Q: The target is Addiction module antidote protein: MTNVKTSRFDVAEYLTDETLINAYLNEALSDGSPSDFIQALNDVARAKGMNELAEKTGIRRESLYKTLQSEKPRFDTMLKIIDGMGLQVTLTPKASHEPLAEA

The starting antibody Fv is: VH: QVQLVQSGAEVKKPGASVKVSCKAFGYTYSFLILHWVRQAPGQGLEWVGWIIMLKGITNYAQKFQGRVTMTRDTSISTAYMELSRLRSDDTAVYYCARLPTGVSTRSIWGQGTMVTVSS VL: DIQMTQSPSSVSASVGDRVTIACRASESISNELNWYQQRPGKAPQLLIYAASNLQSGVPSRFSGSGSGTDFTLTINSLQPEDFATYYCQQDYSPSATFGGGTKLEIK

Co-folded model of the target and the binder:
């Protein structure tokens, strides 16, 4: 019988404000695979609260779970989720790959 | 990409404190959790703790709780590890490192800082 | 904290040999185990993450396997540059604990 187990490291516990959330998501985009970015969105959704996100996006809670656990989520749904998080997607020409630091 | 450059070697007496710095270059998108890991001569790697650079949130190994303080100055992208009440068995190379965590698969290590504690 | 136990503590082998290094966690860590190579006088370098995924640039002669509590690193067709110490490290918990290391000596 195991009396005590070490709790799993859950990065969502540390995603407490918009600056941290934005930095986390952009790290996953720049250094990770597409599935890493989907996982990062899931971590942010859990940190912000699935019920709150469902209300802001108009997406049913179960659909949010399915999308954020999917290998190939619908892009339009991902854009709605990002918008509901208070973020916007901006595309930048590849002439520069060194984004500025965020305060 | 992130590069980690550490301060130079230190020689200290028992009972003193040491403060090692680690400057992160290329730290522009960074949700950077910076780890400190030490290695005594001829020995294995020992985790000391980590700091979330943006917020200053820390987590220390229980062995070092009460003797280690990790801080940072975000304006110069630099982390610090201070170890107090030094003893001879604190003699080690101290590394700052980015380790794989969460959705990151990156591992980036500083060059190491030798701290020698001797009378 | 989760304790990581490596075995053997050292191994001596010849170029071309196959070497297997074991790492055991004191509790289940799922697949959240990393392997590092450290050459004398150098910082460690990541070889394998998430138990079995090779880091970019790592030769295919390295492989990892396992889940739960028991993990292995295998080096096929040992090369002279593989002389180093190898560490496992769990990232399941907030405390990033390392195994004691395995020193690989090449004859």
């Amino acid at each position: 019988m195991t009396n005590v187990k070490t709790s799993r490291f859950d990065v969502a516990e540390y995603l407490t404000d918009e600056t941290l959330i934005n930095a986390y998501l952009n790290e996953a985009l720049s250094d990770g695979s597409p599935s890493d970015f989907i996982q990062a969105l899931n971590d942010v959704a859990r940190a912000k609260g699935m019920n709150e996100l469902a209300e802001k996006t108009g997406i049913r809670r179960e659909s949010l779970y399915k999308t954020l656990q999917s290998e190939k989520p619908r892009f339009d749904t991902m854009l709605k989720i990002i918008d509901g998080m208070g973020l916007q997607v901006t595309l930048t020409p590849k002439a520069s790959h060194e984004p500025l630091a965020e305060a | 990409q992130v590069q980690l450059v550490q301060s130079g070697a230190e020689v200290k007496k028992p009972g003193a404190s040491v403060k090692v710095s680690c400057k992160a270059f290329g730290y522009t998108y960074s949700f950077l959790i910076l780890h400190w890991v030490r290695q005594a001569p001829g020995q294995g790697l020992e985790w000391v703790g980590w700091i979330i650079m943006l917020k200053g949130i820390t987590n220390y190994a229980q062995k070092f709780q009460g003797r280690v303080t990790m801080t940072r100055d975000t304006s110069i992208s630099t982390a610090y590890m201070e170890l107090s009440r030094l003893r001879s068995d604190d003699t080690a190379v101290y590394y700052c490192a980015r380790l794989p965590t969460g959705v990151s698969t990156r591992s980036i290590w500083g060059q190491g800082t030798m701290v020698t504690v001797s009378s | 904290d989760i304790q990581m136990t490596q075995s053997p503590s050292s191994v001596s082998a010849s170029v071309g040999d196959r070497v297997t290094i074991a790492c055991r966690a004191s509790e289940s860590i799922s697949n959240e185990l990393n392997w590092y190579q450290q050459r004398p006088g150098k910082a460690p370098q990541l070889l394998i993450y998430a138990a079995s995924n090779l880091q970019s640039g790592v030769p295919s002669r390295f492989s990892g396997s396992g889940s739960g509590t028991d993990f292995t690193l295998t080096i096929n067709s040992l090369q002279p540059e593989d002389f180093a110490t190898y560490y496992c490290q769990q990232d399941y918990s907030p405390s990033a604990t390392f195994g004691g290391g395995t020193k690989l000596e090449i004859k």

A: All structures and binding outcomes here are computed predictions, and none has been measured.

Q: With each chain numbered sequentially, what do VH T28->R, Y29->K and V103->I do together with VL Y92->L?

A: Computed binding goes down, so the start is kept. Originally, VH V103 nestles among target Y24, A28, D36, Q39 and A40, VH Y29 lies against target N26 and S30, and VL Y92 meets target R8 and F9. VH T28 has no lasting contact. The mutant cannot be placed reliably, and no single substitution can be blamed.

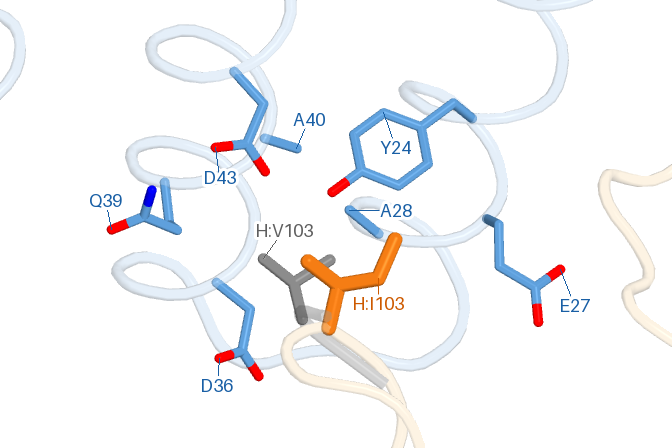
VH V103->I near target Y24, Q39 and A40, with the old side chain gray, the new one orange and target residues blue. Throughout, dashed lines are the polar contacts of just the one model drawn; only those that persist from model to model count as bonds in the text.

Q: What about VH I33->F, in CDR-H1?

A: Predicted affinity is higher, making this the best design so far. Isoleucine reaches only target F9, while phenylalanine reaches both F9 and Y14. The larger ring probably fits this aromatic pair better, even though VH I57 loses its contact with Y14.

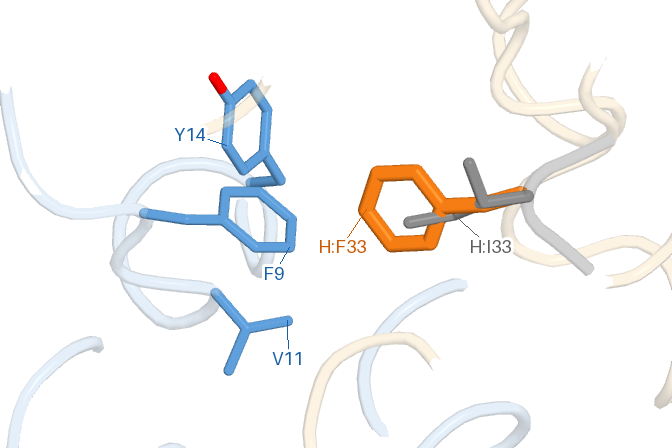
VH I33->F beside target F9, V11 and Y14.

Q: With VH F33 in place, what does VH Y27->E do?

A: It is predicted to be harmless, but is not carried forward. The tyrosine only grazes target E27 and S30, and glutamate finds no regular partner, so there seems little to lose.

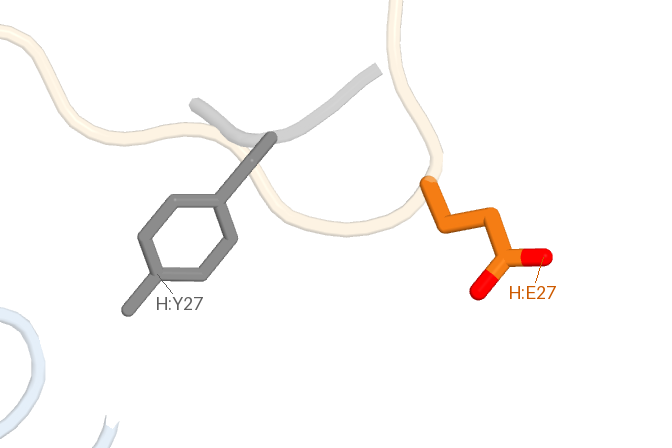
VH Y27->E, with the old binder overlaid on the new pose and no target residue close enough to draw.

Q: How about combining VH Y29->N, L32->F, L54->G and R106->D?

A: This mutant is predicted to bind worse and is dropped. VH R106 forms a salt bridge with target D31, whereas aspartate puts two negative charges together. Glycine at VH 54 gives up most of leucine's contact with target T19 and L20. VH 29 shifts from target N26 to A23, and VH 32 leaves target Y24. Repulsion and lost packing are plausible causes, but their effects cannot be separated.

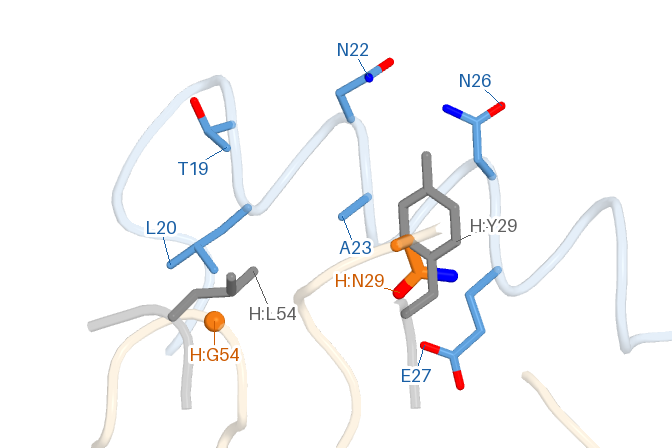
VH Y29->N and L54->G near target T19, L20, A23 and N26.

Q: And VL E27->H, in CDR-L1?

A: Computed binding holds steady, so glutamate stays. Histidine rests against target T6 instead of hydrogen bonding to it, while VH N59, VH Y60 and VL S93 gain hydrogen bonds to target K5. These changes may offset each other.

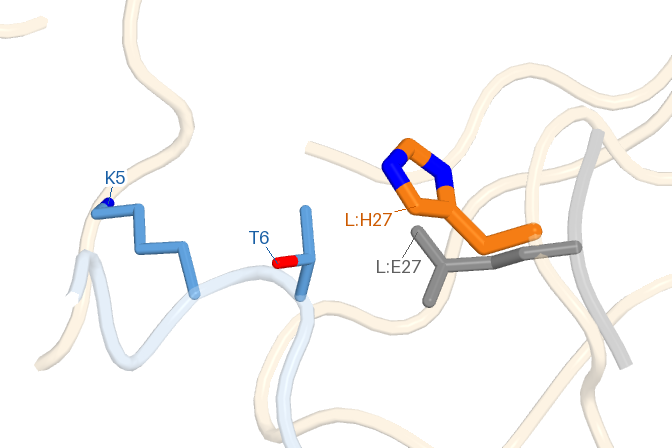
VL E27->H beside target K5 and T6.

Q: What happens with VH W50->I, in CDR-H2?

A: It is predicted to destabilize the complex, and tryptophan is retained. Its broad ring lies against target Y14, a surface the smaller isoleucine probably cannot cover as well. The mutant's own pose is uncertain.

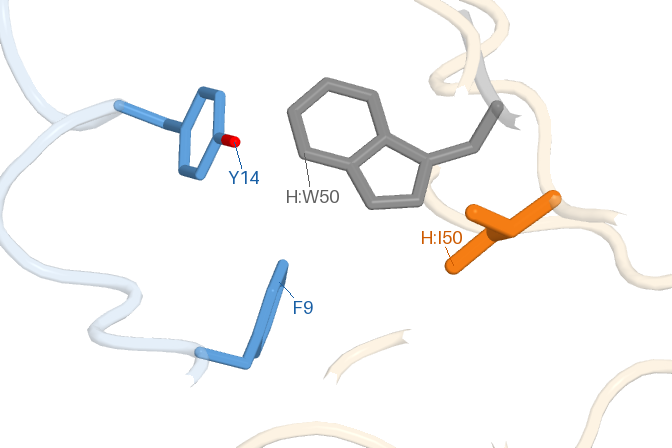
VH W50->I beside target F9 and Y14.

Q: How does VL Y92->Q, in CDR-L3, fare?

A: Predicted affinity is about the same, and it is not adopted. Glutamine loses tyrosine's packing against target R8 but keeps the hydrogen bond to target F9. That bond joins two backbones, so it does not require an aromatic side chain.

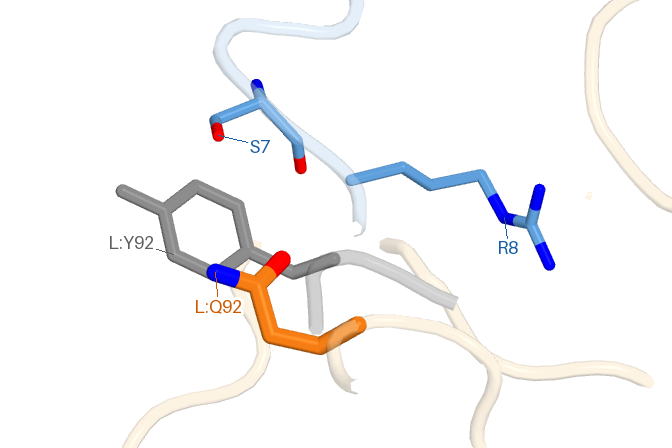
VL Y92->Q beside target S7 and R8.

Q: What about VH S104->H and R106->A with VL E27->Q and S93->D?

A: The set is predicted to be harmless, leaving the best design so far unchanged. Alanine removes the salt bridge to target D31, and VH 104 stays peripheral. VL Q27 hydrogen bonds to the backbone of target T6, VL D93 settles against T6, and the VH L32 backbone gains a hydrogen bond to target E27. The bridge thus seems dispensable, at least in this combination.

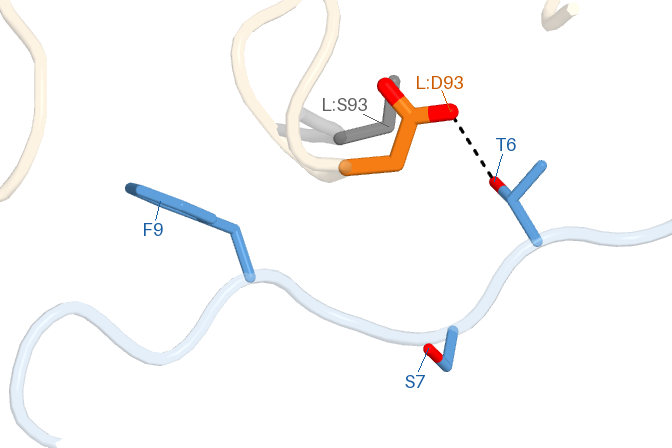
VL S93->D near target T6, S7 and F9.

Q: And VL S93->I on its own?

A: Computed binding hardly moves, and serine stays. Both side chains only skim the target loop around S7 and F9, so the added hydrophobic bulk apparently finds nothing to fill.

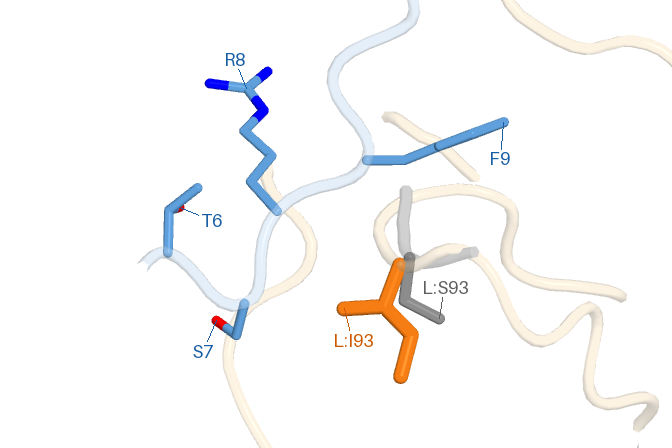
VL S93->I alongside target T6, S7, R8 and F9.

Q: What comes of VH L32->Y and T105->Y with VL E27->L and S93->N?

A: Predicted affinity is lower, so none is kept. Beforehand, VH L32 touches target Y24 and VL E27 hydrogen bonds to target T6, while VH T105 and VL S93 make only glancing contacts. Leucine's side chain cannot form that hydrogen bond, but without a dependable pose the cause remains open.

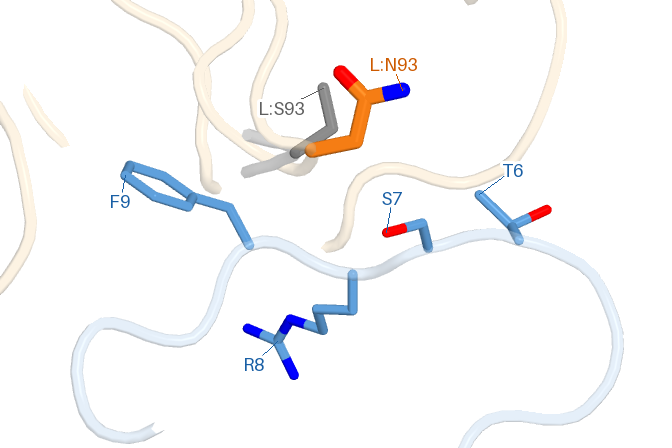
VL S93->N alongside target T6, S7, R8 and F9.

Q: What does VH S30->D do in CDR-H1?

A: It is predicted to be neutral and is left out. Serine brushes target E27, and aspartate brushes target A23. VH L32 gains contact with target L20, to no evident benefit.

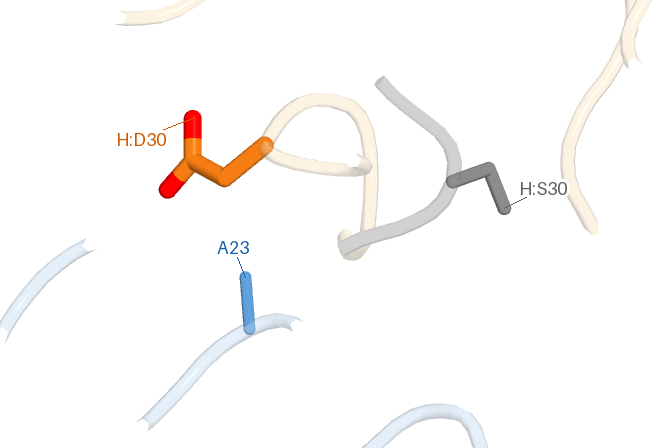
VH S30->D near target A23, with the old binder overlaid on the new pose.

Q: How about VH Y29->F, W50->I, R98->H and R106->K?

A: Computed binding goes down sharply, and the set is discarded. The original residues meet target N26, Y14, E27 and D31, respectively, the last two through salt bridges. W50->I is already predicted to be harmful alone, and a mostly uncharged histidine at VH 98 may add to the damage. This is inference, as the mutant has no trustworthy pose.

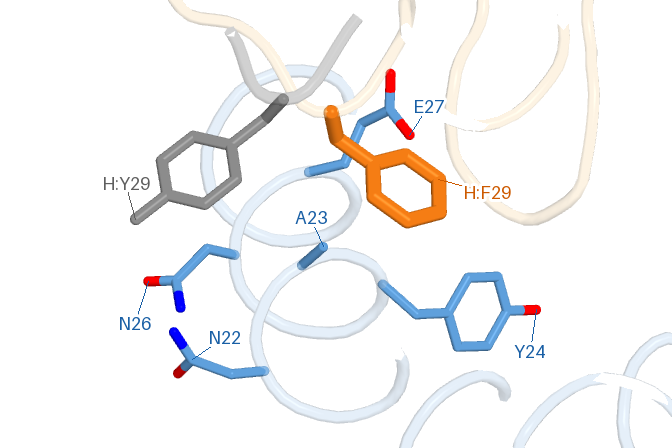
VH Y29->F near target A23, N26 and E27, with the mutant overlaid on the earlier design's pose.

Q: What about VL S93->P?

A: It is predicted to bind far worse and is rejected. Serine hardly touches the target, and the mutant's placement is unresolved, so contacts do not explain this. Since isoleucine is tolerated, the likely problem is proline's constrained backbone, which could distort CDR-L3 where neighboring VL Y92 hydrogen bonds to target F9.

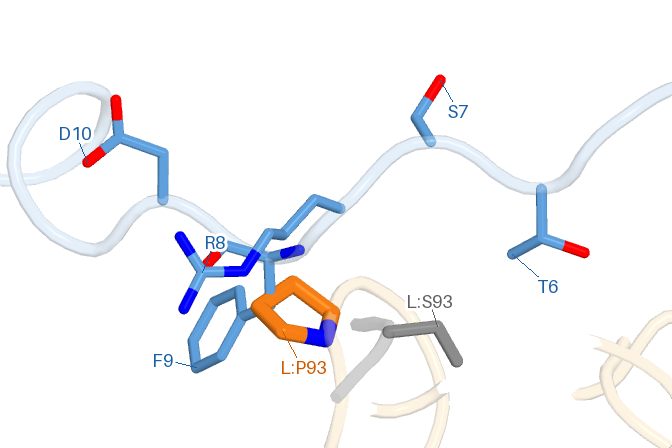
VL S93->P near target T6 through D10, with the mutant overlaid on the earlier design's pose.

Q: And VH T101->M, in CDR-H3?

A: It is predicted to stabilize the complex and joins VH F33 in the best design so far. Both threonine and methionine lie against target F9. The longer, flexible, less polar methionine may mold itself to that ring more closely.

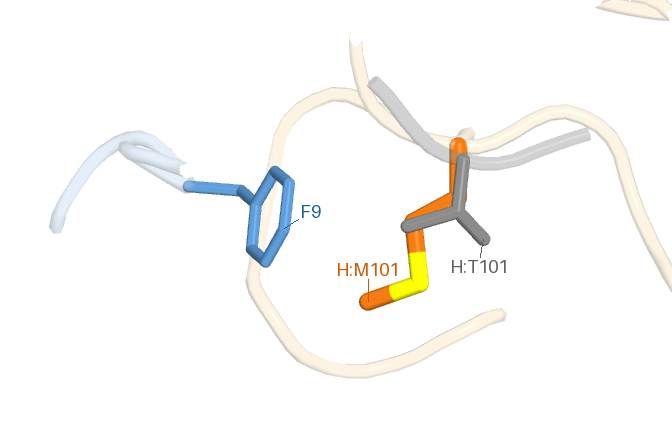
VH T101->M beside target F9.

Q: On that background, what does VH R98->T do?

A: It is predicted to be harmful, so arginine stays. This CDR-H3 residue forms salt bridges with target E27 and D31, whereas threonine makes no persistent contact. A short, neutral side chain presumably lacks both the reach and the charge for this acidic patch.

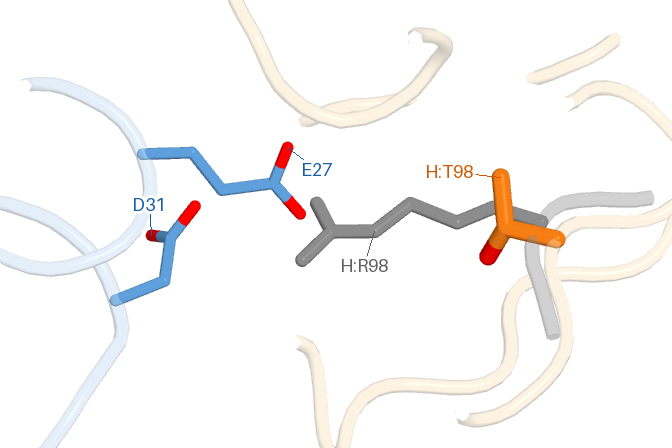
VH R98->T near target E27 and D31.

Q: How does VH S104->R fare?

A: Predicted affinity is essentially unchanged, and serine is retained. A faint contact with target E27 becomes a faint one with target D36, without a salt bridge, while VH V103 loses contact with target Q39 and A40. Merely adding positive charge near acidic residues seems insufficient.

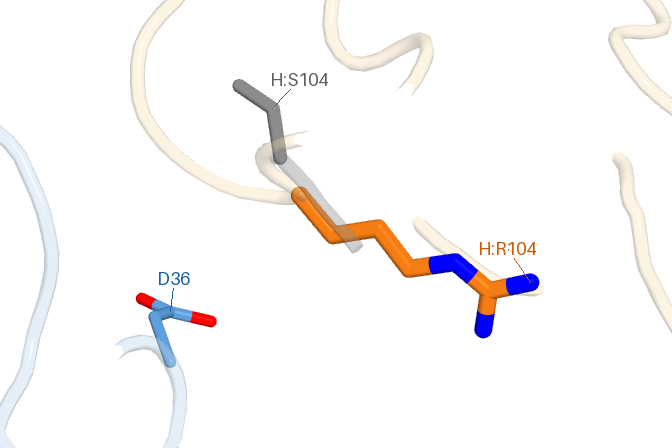
VH S104->R near target D36, with the old binder overlaid on the new pose.

Q: What happens with VL Y92->I?

A: Computed binding goes down, and tyrosine stays. Isoleucine preserves both the packing against target R8 and the backbone bond to target F9, but VL E27 loses its hydrogen bonds to target T6. Unlike tyrosine or the tolerated glutamine, isoleucine branches next to the backbone, which might disturb the neighboring fit.

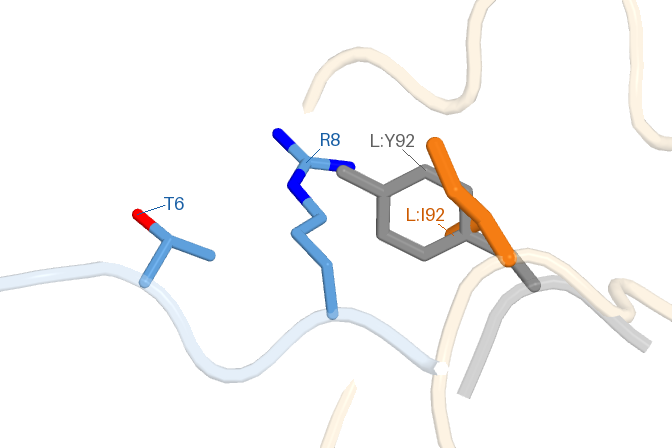
VL Y92->I near target T6 and R8.

Q: What about VH L32->F, I52->L and I57->T with VL P94->K?

A: Computed binding goes up, and all four are carried forward. VL 94 trades proline's contact with target F9 for a salt bridge to target E13. VH L52 keeps the contact with target Y14, which VH T57 now grazes, and VH F31 gains packing against target V11, L15 and L20. In exchange, VH 32 leaves target Y24, VH Y29 leaves target A23 and N26, and VH K55 loses its bridge to target D17. The new charge pair and hydrophobic packing may outweigh those losses, but no substitution can be credited alone.

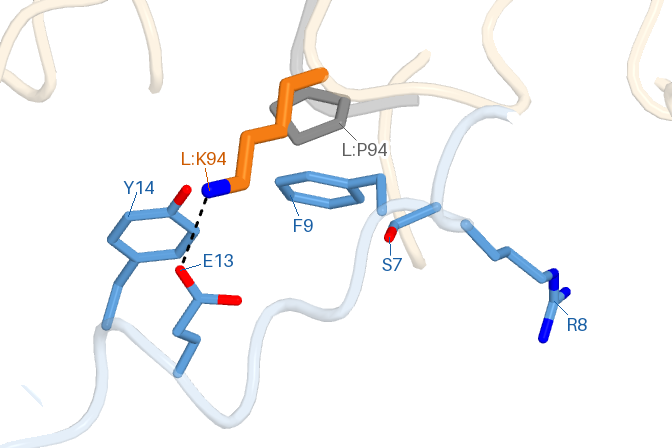
VL P94->K near target F9, E13 and Y14.

Q: Which design is best overall?

A: The one with VH L32->F, I33->F, I52->L, I57->T and T101->M plus VL P94->K. It is predicted to bind far better than the start, with a confidently modelled interface. Its sequence is: VH: QVQLVQSGAEVKKPGASVKVSCKAFGYTYSFFFLHWVRQAPGQGLEWVGWILMLKGTTNYAQKFQGRVTMTRDTSISTAYMELSRLRSDDTAVYYCARLPMGVSTRSIWGQGTMVTVSS VL: DIQMTQSPSSVSASVGDRVTIACRASESISNELNWYQQRPGKAPQLLIYAASNLQSGVPSRFSGSGSGTDFTLTINSLQPEDFATYYCQQDYSKSATFGGGTKLEIK

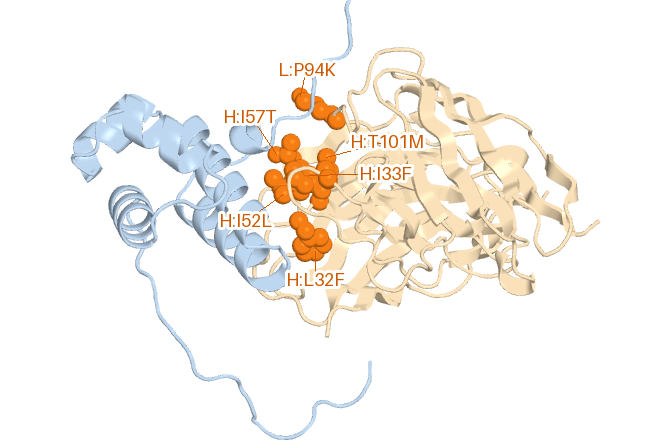
The whole final complex, with the target pale blue, the binder pale orange and side chains that differ from the start as orange spheres.

Q: What does this target want from a binder?

A: The predictions favor large hydrophobic side chains around target F9 and Y14: aromatics at VH 33 and 50 and methionine at VH 101, with VH L52 alongside. VH F31, L54 and V103 cover the nonpolar surface around target L20 and Y24.

They also favor positive charge that reaches a partner, most clearly VH R98 against target E27 and D31. VL K94 may help at target E13, while VH R106 looks more replaceable. Along the target loop, VL E27 hydrogen bonds to T6, VL E32 pairs with R8, and the VL Y92 backbone holds F9.

The predictions argue against trading VH W50 for a smaller aliphatic residue, removing the charge at VH 98, or placing isoleucine at VL 92 or proline at VL 93. Substitutions at the fringe, such as VH 27, 30 and 104, make little predicted difference.